Client: The target is the regulatory protein RecX from Neisseriaceae.

Its sequence is: MKQKISLRTRAITILARQEISRAELARKLRSHADEADDLEALLDELEQRHWQSDARYAETYINSKSRMHGNLRLQQSLKQKGVDAELIADYLPNKDEQISNAVAVLQKKYRKPPADLKEKHKYMHFLAYRGFSMDIIHAAIEQAWADTPLPDEDEYWQ

The starting minibinder is: MSMLEILEKGNLDEMFDNLAEALDALYQAVIGEGDDSPAARLRARIVRTALDEAREEQARENA

Predicted starting complex, target first:
Amino acid sequence: MKQKISLRTRAITILARQEISRAELARKLRSHADEADDLEALLDELEQRHWQSDARYAETYINSKSRMHGNLRLQQSLKQKGVDAELIADYLPNKDEQISNAVAVLQKKYRKPPADLKEKHKYMHFLAYRGFSMDIIHAAIEQAWADTPLPDEDEYWQ
Amino acid sequence: MSMLEILEKGNLDEMFDNLAEALDALYQAVIGEGDDSPAARLRARIVRTALDEAREEQARENA
Repeated sequence: MKQKISLRTRAITILARQEISRAELARKLRSHADEADDLEALLDELEQRHWQSDARYAETYINSKSRMHGNLRLQQSLKQKGVDAELIADYLPNKDEQISNAVAVLQKKYRKPPADLKEKHKYMHFLAYRGFSMDIIHAAIEQAWADTPLPDEDEYWQ
Repeated sequence: MSMLEILEKGNLDEMFDNLAEALDALYQAVIGEGDDSPAARLRARIVRTALDEAREEQARENA
């Protein structure tokens, strides 16, 4: 007679494959929990043993995604996974790192500097969609093709 | 699909006769990835600890 898989064993199977936030682990386990299971006590145990860690999850997520996404999107994604905002802030890349990442992403997408203002705005929108802030976007476009004059920018309407 | 994905998504009750057998298979899958990173070593330690605990529990039940 085979034993029913305990909730704890299902959690260990998930943790054996990935870093995961407490909230997301809870979501995956809830459908398997019955009235006898104490999901919060299990999650507390796993955290106390350092088998699950929001800090490790946030660090891993940011190290994996910050090359492709700006801080606005990183924060949005981690908050959606239930990670505390103060913890997210501890791992976010600094401005120099953000600019370097934005330059790399921009140059992977576009092989040439923007030819006119329409193209420059297209490049800016591409980075904005990825969650880079405007100060990072401006610095990245200037730095990506530093040896080539960029189209004049009219930032004000008359 | 990796062996870890198969074990995560599979019906472990149908695949294995007991908990220790299932955890041993999971442990072998984790170390078999050949990943030496700190993250992979942590995952192996998690499963190994759970396996040892399951074997200890089984030994108490059989005593």

Consultant: Every structure and effect on binding described here is a computed prediction, not a laboratory measurement.

Client: In the model, does Leu26Ser in the binder tighten or loosen the complex?

Consultant: It loosens the modelled complex greatly, so the starting design remains the baseline. Leu26, in the binder's second helix, rests against the target's Ile12, Thr13 and Ala16. With serine, the binder cannot be placed reliably. A small polar side chain probably leaves this largely nonpolar patch uncovered.

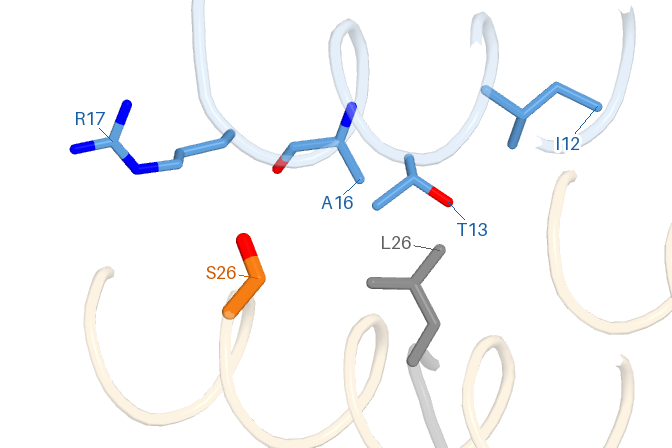
Leu26Ser laid onto the earlier design's pose, with the old side chain gray, the new one orange, and target Ile12, Thr13, Ala16 and Arg17 blue. These views use one predicted model apiece and draw its polar contacts as dashes; some don't hold up in repeat predictions, and the text doesn't count them.

Client: How does Leu42Phe fare compared with the baseline?

Consultant: It is predicted to fare better and becomes the baseline. Both side chains reach from the third helix to the target's Arg56, but an aromatic ring may offer arginine's flat end a broader surface. Elsewhere, binder Glu8 and Gly10 gain backbone hydrogen bonds to target Arg10, while binder Asp13 stops leaning on target Ile5.

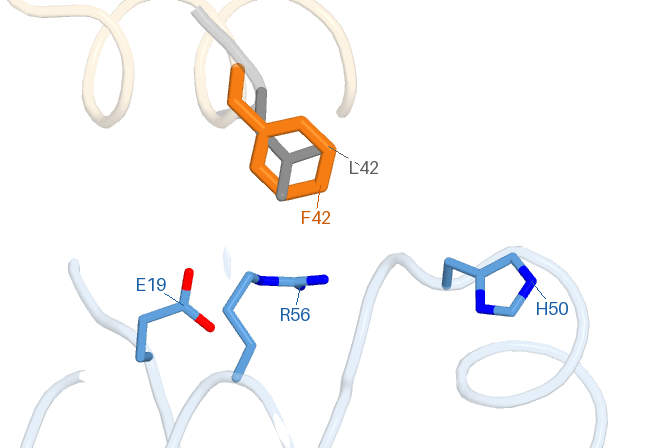
Leu42Phe with target Glu19, His50 and Arg56.

Client: What do you predict Arg43Phe does to target engagement?

Consultant: Probably far weaker engagement, so Arg43 stays. This third-helix arginine lies against the target's Ala16 and Arg17 and hydrogen bonds to the backbone of that alanine. The phenylalanine variant has no dependable docking arrangement. Its ring cannot donate the hydrogen bond, which may help hold the helix in place.

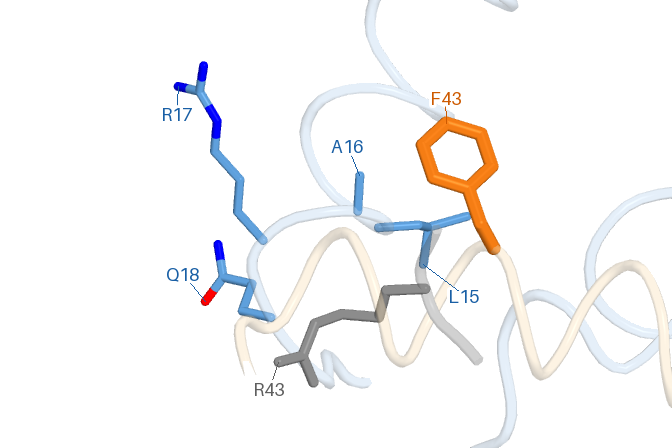
Arg43Phe with target Leu15, Ala16, Arg17 and Gln18.

Client: What is the effect of Glu14Met on binding?

Consultant: Neutral, by prediction, and the baseline stands. Glu14 sits in a binder loop and only grazes the target's Lys2, while methionine finds no lasting partner. There seems to be little here to lose.

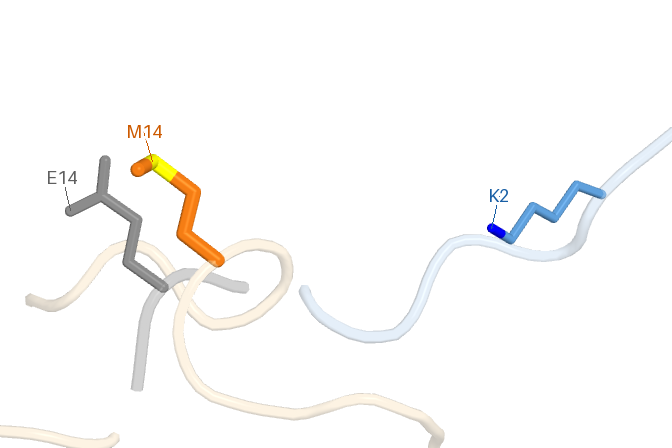
Glu14Met with target Lys2.

Client: Does Glu5Asp tighten or loosen the modelled complex?

Consultant: It tightens it greatly in the model and joins Phe42 in the baseline. Glu5, in the first helix, hardly reaches the target's Arg17 going into this round, whereas aspartate forms a salt bridge with it. The charge is unchanged, so the shorter side chain may simply fit better.

Other contacts appear too: binder Leu7 meets target Thr13, binder Ala22 meets target Thr9, and the backbone of binder Lys9 hydrogen bonds to target Arg10. The benefit may therefore extend beyond the salt bridge.

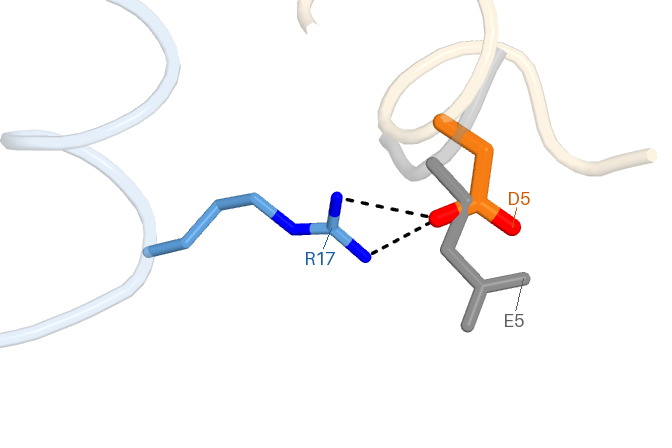
Glu5Asp with target Arg17.

Client: How does the Gly10Trp variant compare with that baseline?

Consultant: It fares far worse in the prediction and is dropped. The binder's loop residue Gly10 hydrogen bonds through its backbone to the target's Arg10, but tryptophan holds no stable contact. Binder Glu8 and Lys9 also lose their backbone bonds to that arginine, and gains elsewhere, such as binder Leu12 against target Ile5, do not compensate. Glycine permits backbone shapes that other residues resist, so tryptophan may distort the loop.

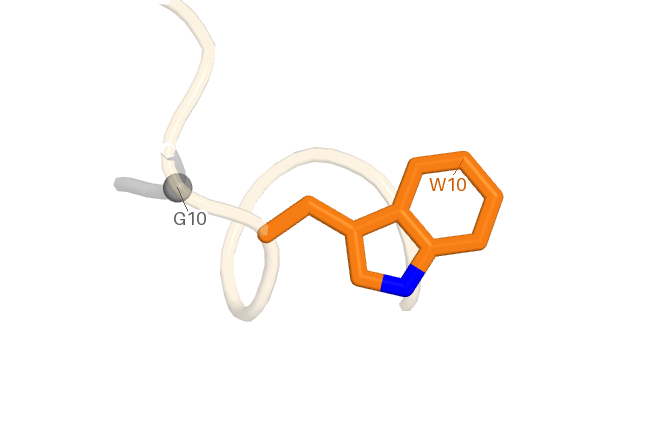
Gly10Trp, with the old binder laid onto the new pose and no target residue near enough to draw.

Client: What is the likely consequence of Glu8Arg for engagement?

Consultant: Probably much weaker engagement, so the baseline keeps Glu8. From the first helix, this glutamate forms salt bridges with the target's Arg17 and Lys28, touches its Ile14 and makes a backbone hydrogen bond to its Arg10. Arginine merely brushes the target's Arg10 and Thr13. A positive side chain is plausibly repelled by this already positive surface.

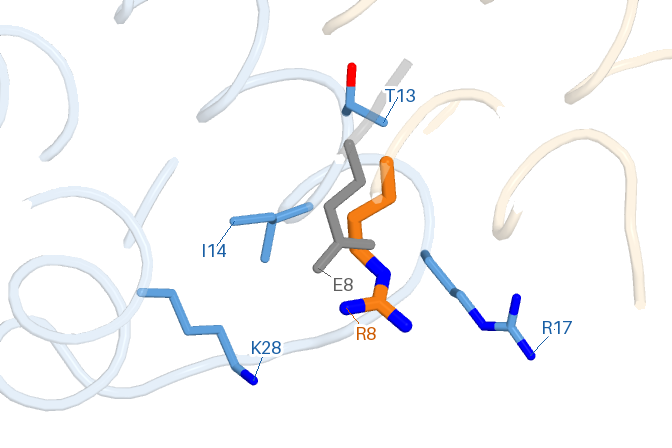
Glu8Arg with target Thr13, Ile14, Arg17 and Lys28.

Client: What is the effect of Leu19Asp on binding?

Consultant: Positive, as predicted by the model, and the mutation is carried forward. Leu19, in the second helix, touches the target's Ile5. Aspartate instead settles against the target's Ser6 and Thr9, hydrogen bonding to both side chains and to the serine's backbone. That serine lies where a target loop leads into a helix, and its backbone NH and the nearby hydroxyls likely suit a carboxylate. Contacts also shift elsewhere, with binder Leu12 moving from target Thr9 to target Ile5.

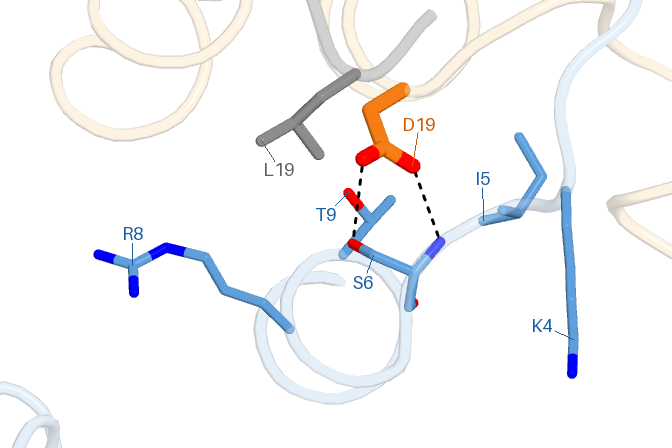
Leu19Asp with target Lys4, Ile5, Ser6, Arg8 and Thr9.

Client: Does Leu12Lys make the complex tighter or looser?

Consultant: Neither; the modelled complex is about as tight, and Leu12 stays. Lysine keeps this loop position's contact with the target's Ile5, presumably through its hydrocarbon stem, but brings a positive charge near the target's Arg10. Meanwhile, binder Asp13 trades some contacts with target Lys2 and Ile5 for others with target Gln3 and Lys4. These changes may offset one another.

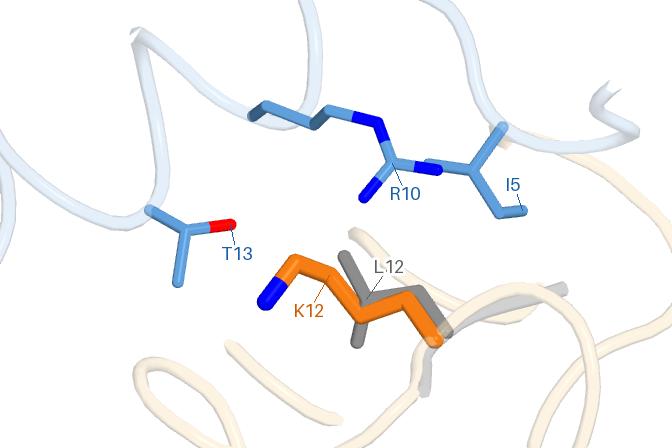
Leu12Lys with target Ile5, Arg10 and Thr13.

Client: Briefly, how does Thr49Ile fare against the target?

Consultant: About equally in the prediction, so it is not adopted. Threonine and isoleucine both lie against the target's Trp51 from the third helix, suggesting that either branched side chain is enough. A new hydrogen bond from binder Gln58 to target Gln3 brings no evident advantage.

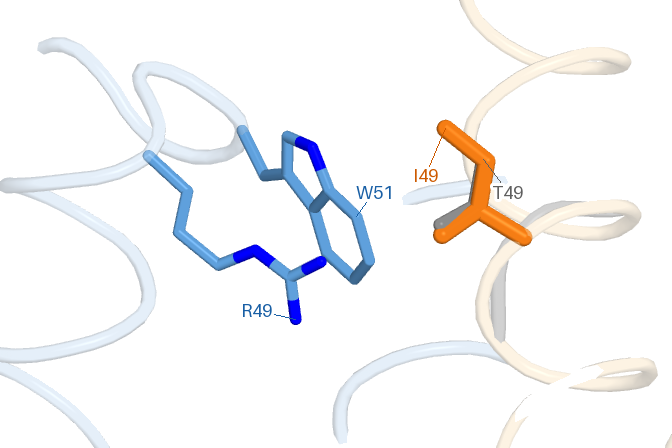
Thr49Ile with target Arg49 and Trp51.

Client: What should Asp19Glu do to engagement?

Consultant: Probably little or nothing, and Asp19 remains. Glutamate makes the same hydrogen bonds to the target's Ser6 and Thr9, which suggests that the carboxylate matters more than its exact reach. Binder Ile46 and Val47 lose contact with target Ile12 without a clear cost.

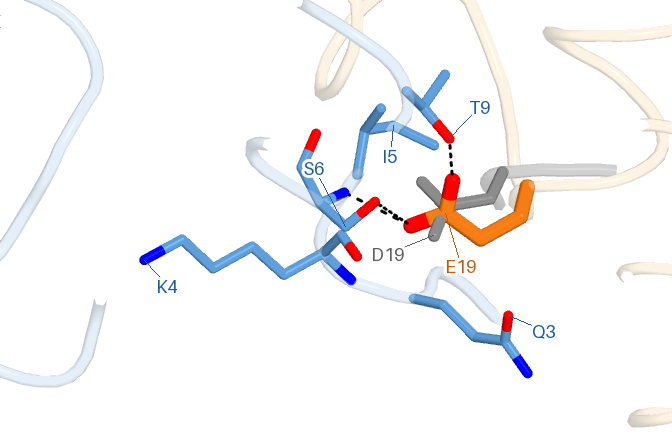
Asp19Glu with target Gln3, Lys4, Ile5, Ser6 and Thr9.

Client: How does Glu8Pro affect binding?

Consultant: Neutral is the prediction, so the baseline holds. Proline gives up the salt bridges to the target's Arg17 and Lys28 and nestles against its Thr13 and Ile14, while binder Leu7 also meets that threonine. The bridges appear dispensable in this baseline, so arginine's earlier penalty may owe more to its charge or bulk than to their loss.

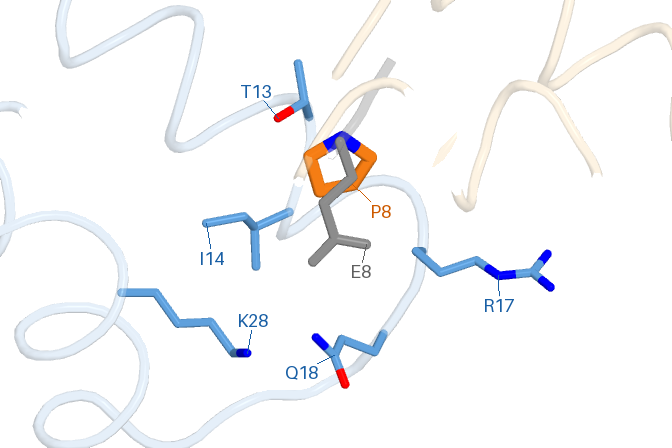
Glu8Pro with target Thr13, Ile14, Arg17, Gln18 and Lys28.

Client: And does Glu8Asp tighten or loosen the complex?

Consultant: Neither, in the model, and Glu8 is retained. The shorter acid still touches the target's Arg17 but forms neither salt bridge, and binder Leu4 gains a backbone hydrogen bond to that arginine. This again suggests that the position can do without those bridges.

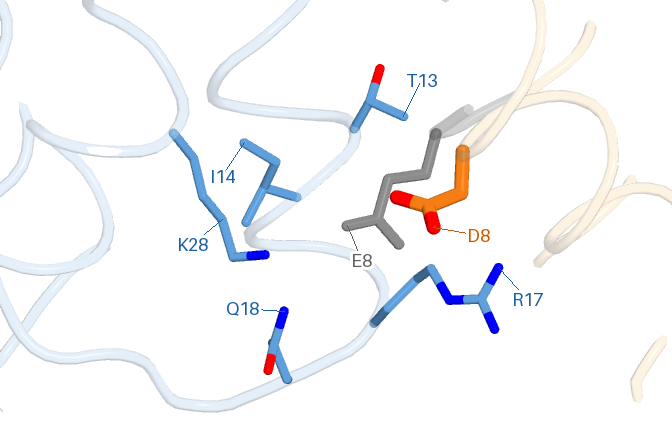
Glu8Asp with target Thr13, Ile14, Arg17, Gln18 and Lys28.

Client: How does Asp17Tyr fare next to the baseline?

Consultant: It is expected to fare about equally and is set aside. This binder loop residue pairs with the target's Gln3 through a hydrogen bond between backbones, which tyrosine preserves. Tyrosine also leans on the target's Lys2, with no apparent benefit.

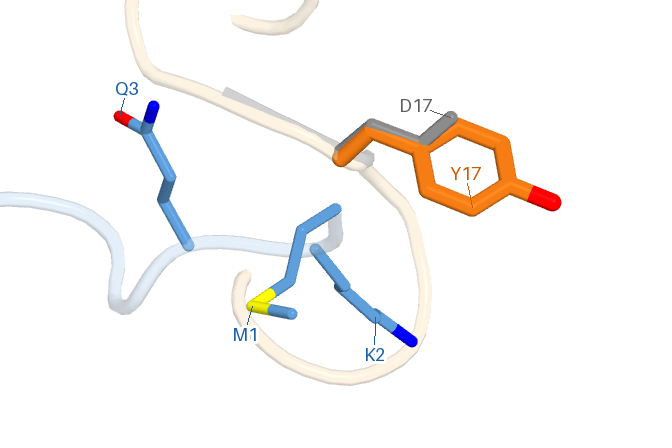
Asp17Tyr with target Met1, Lys2 and Gln3.

Client: What is your prediction for engagement with Glu33Gln?

Consultant: Probably no change, so the baseline is the same after this round. Neither residue at this second-helix position keeps in contact with the target. Binder Lys9 comes near the similarly charged target Arg17, without a noticeable penalty.

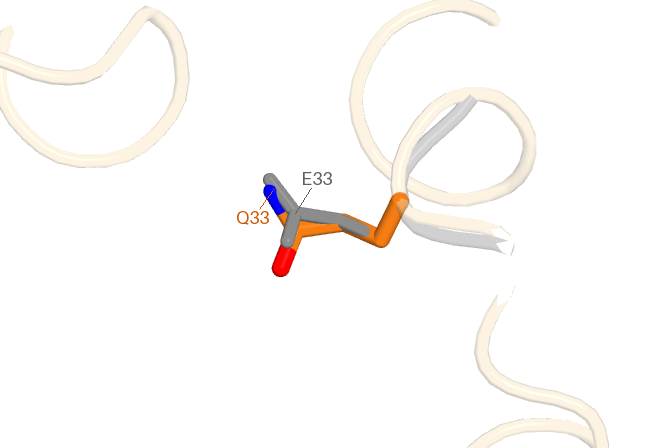
Glu33Gln, with no target residue close enough to be drawn.

Client: What is Ala22Leu's effect on binding?

Consultant: Neutral, as modelled, and Ala22 stays. This second-helix alanine scarcely reaches the target's Ile5 and Thr9, while leucine sits against both. However, binder Leu12 loses target Ile5, and binder Glu8 loses its packing against target Arg17 and its bridge to target Lys28. The extra bulk may just exchange one set of contacts for another.

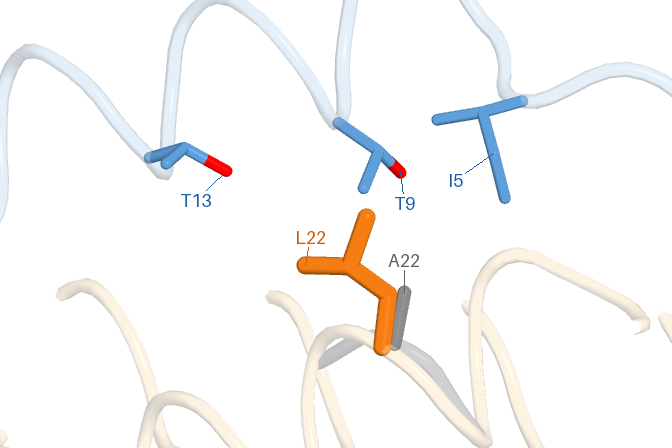
Ala22Leu with target Ile5, Thr9 and Thr13.

Client: Is the complex tighter or looser with Asp5Pro?

Consultant: Neither; predicted binding is about the same, and Asp5 is kept. Proline replaces the salt bridge to the target's Arg17 with simple packing against it. Since an uncharged residue does as well, the earlier gain over glutamate may reflect a compact fit more than charge pairing.

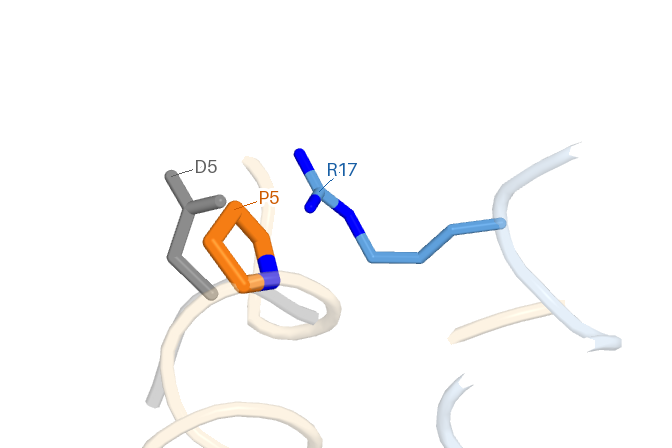
Asp5Pro with target Arg17.

Client: How does Glu14Asn fare compared with the baseline?

Consultant: About equally, by prediction, so it is not taken up. Asparagine, like glutamate, only skims the target's Lys2. Together with the methionine result, this suggests that the side chain at this loop position contributes little.

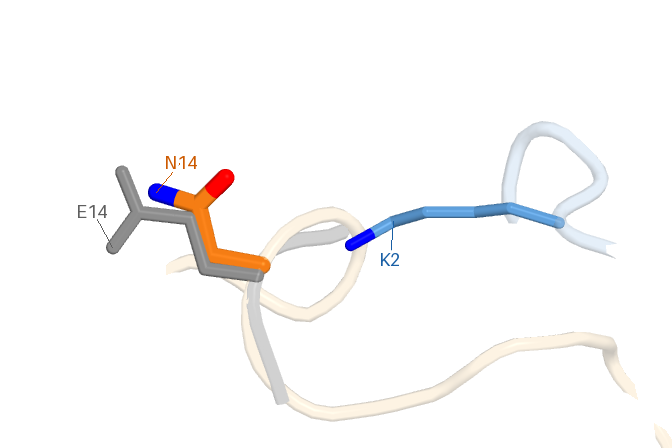
Glu14Asn with target Lys2.

Client: Which design is best overall?

Consultant: The one combining Leu42Phe, Glu5Asp and Leu19Asp. It is predicted to bind far better than the starting design, and its interface is modelled with confidence.

Its sequence is: MSMLDILEKGNLDEMFDNDAEALDALYQAVIGEGDDSPAARFRARIVRTALDEAREEQARENA

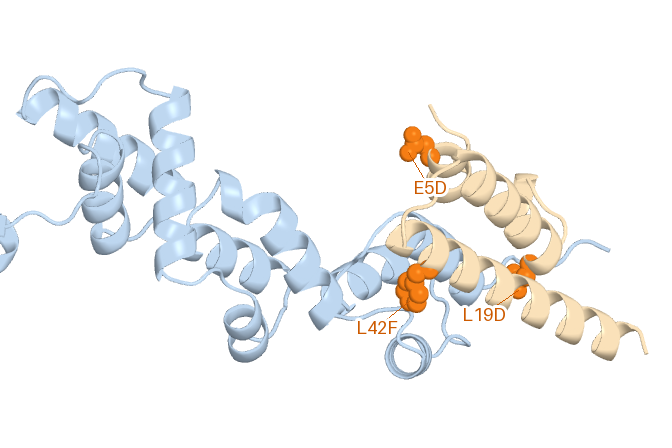
The whole final complex, with the target pale blue, the binder pale orange, and the side chains from Glu5Asp, Leu19Asp and Leu42Phe as orange spheres.

Client: What does this target want from a binder?

Consultant: The predictions favor nonpolar cover over the target's Ile12, Ala16 and Trp51, supplied by binder Leu23, Leu26, Ile46, Val47 and Ala50, with threonine or isoleucine at position 49. Beside that patch, they favor an aromatic ring at binder position 42 against target Arg56, and binder Arg43 bonding to the backbone of target Ala16.

Around the edges, they favor an acid of either length at binder position 19 for the target's Ser6 and Thr9, and a compact residue, aspartate or proline, at binder position 5 against the target's Arg17. Binder Asp13 pairs with target Arg10, and binder Glu53 with target Arg8 and Arg49, though no round tests those two acids. Binder position 8 accepts glutamate, aspartate or proline, and the mutations tried at binder positions 12, 14, 17, 22 and 33 make little difference, even when they add contacts.

In the binder, the predictions argue against a small polar residue in place of Leu26, a nonpolar ring in place of Arg43, a bulky residue in place of Gly10, and arginine at position 8, where it faces the target's positive charges.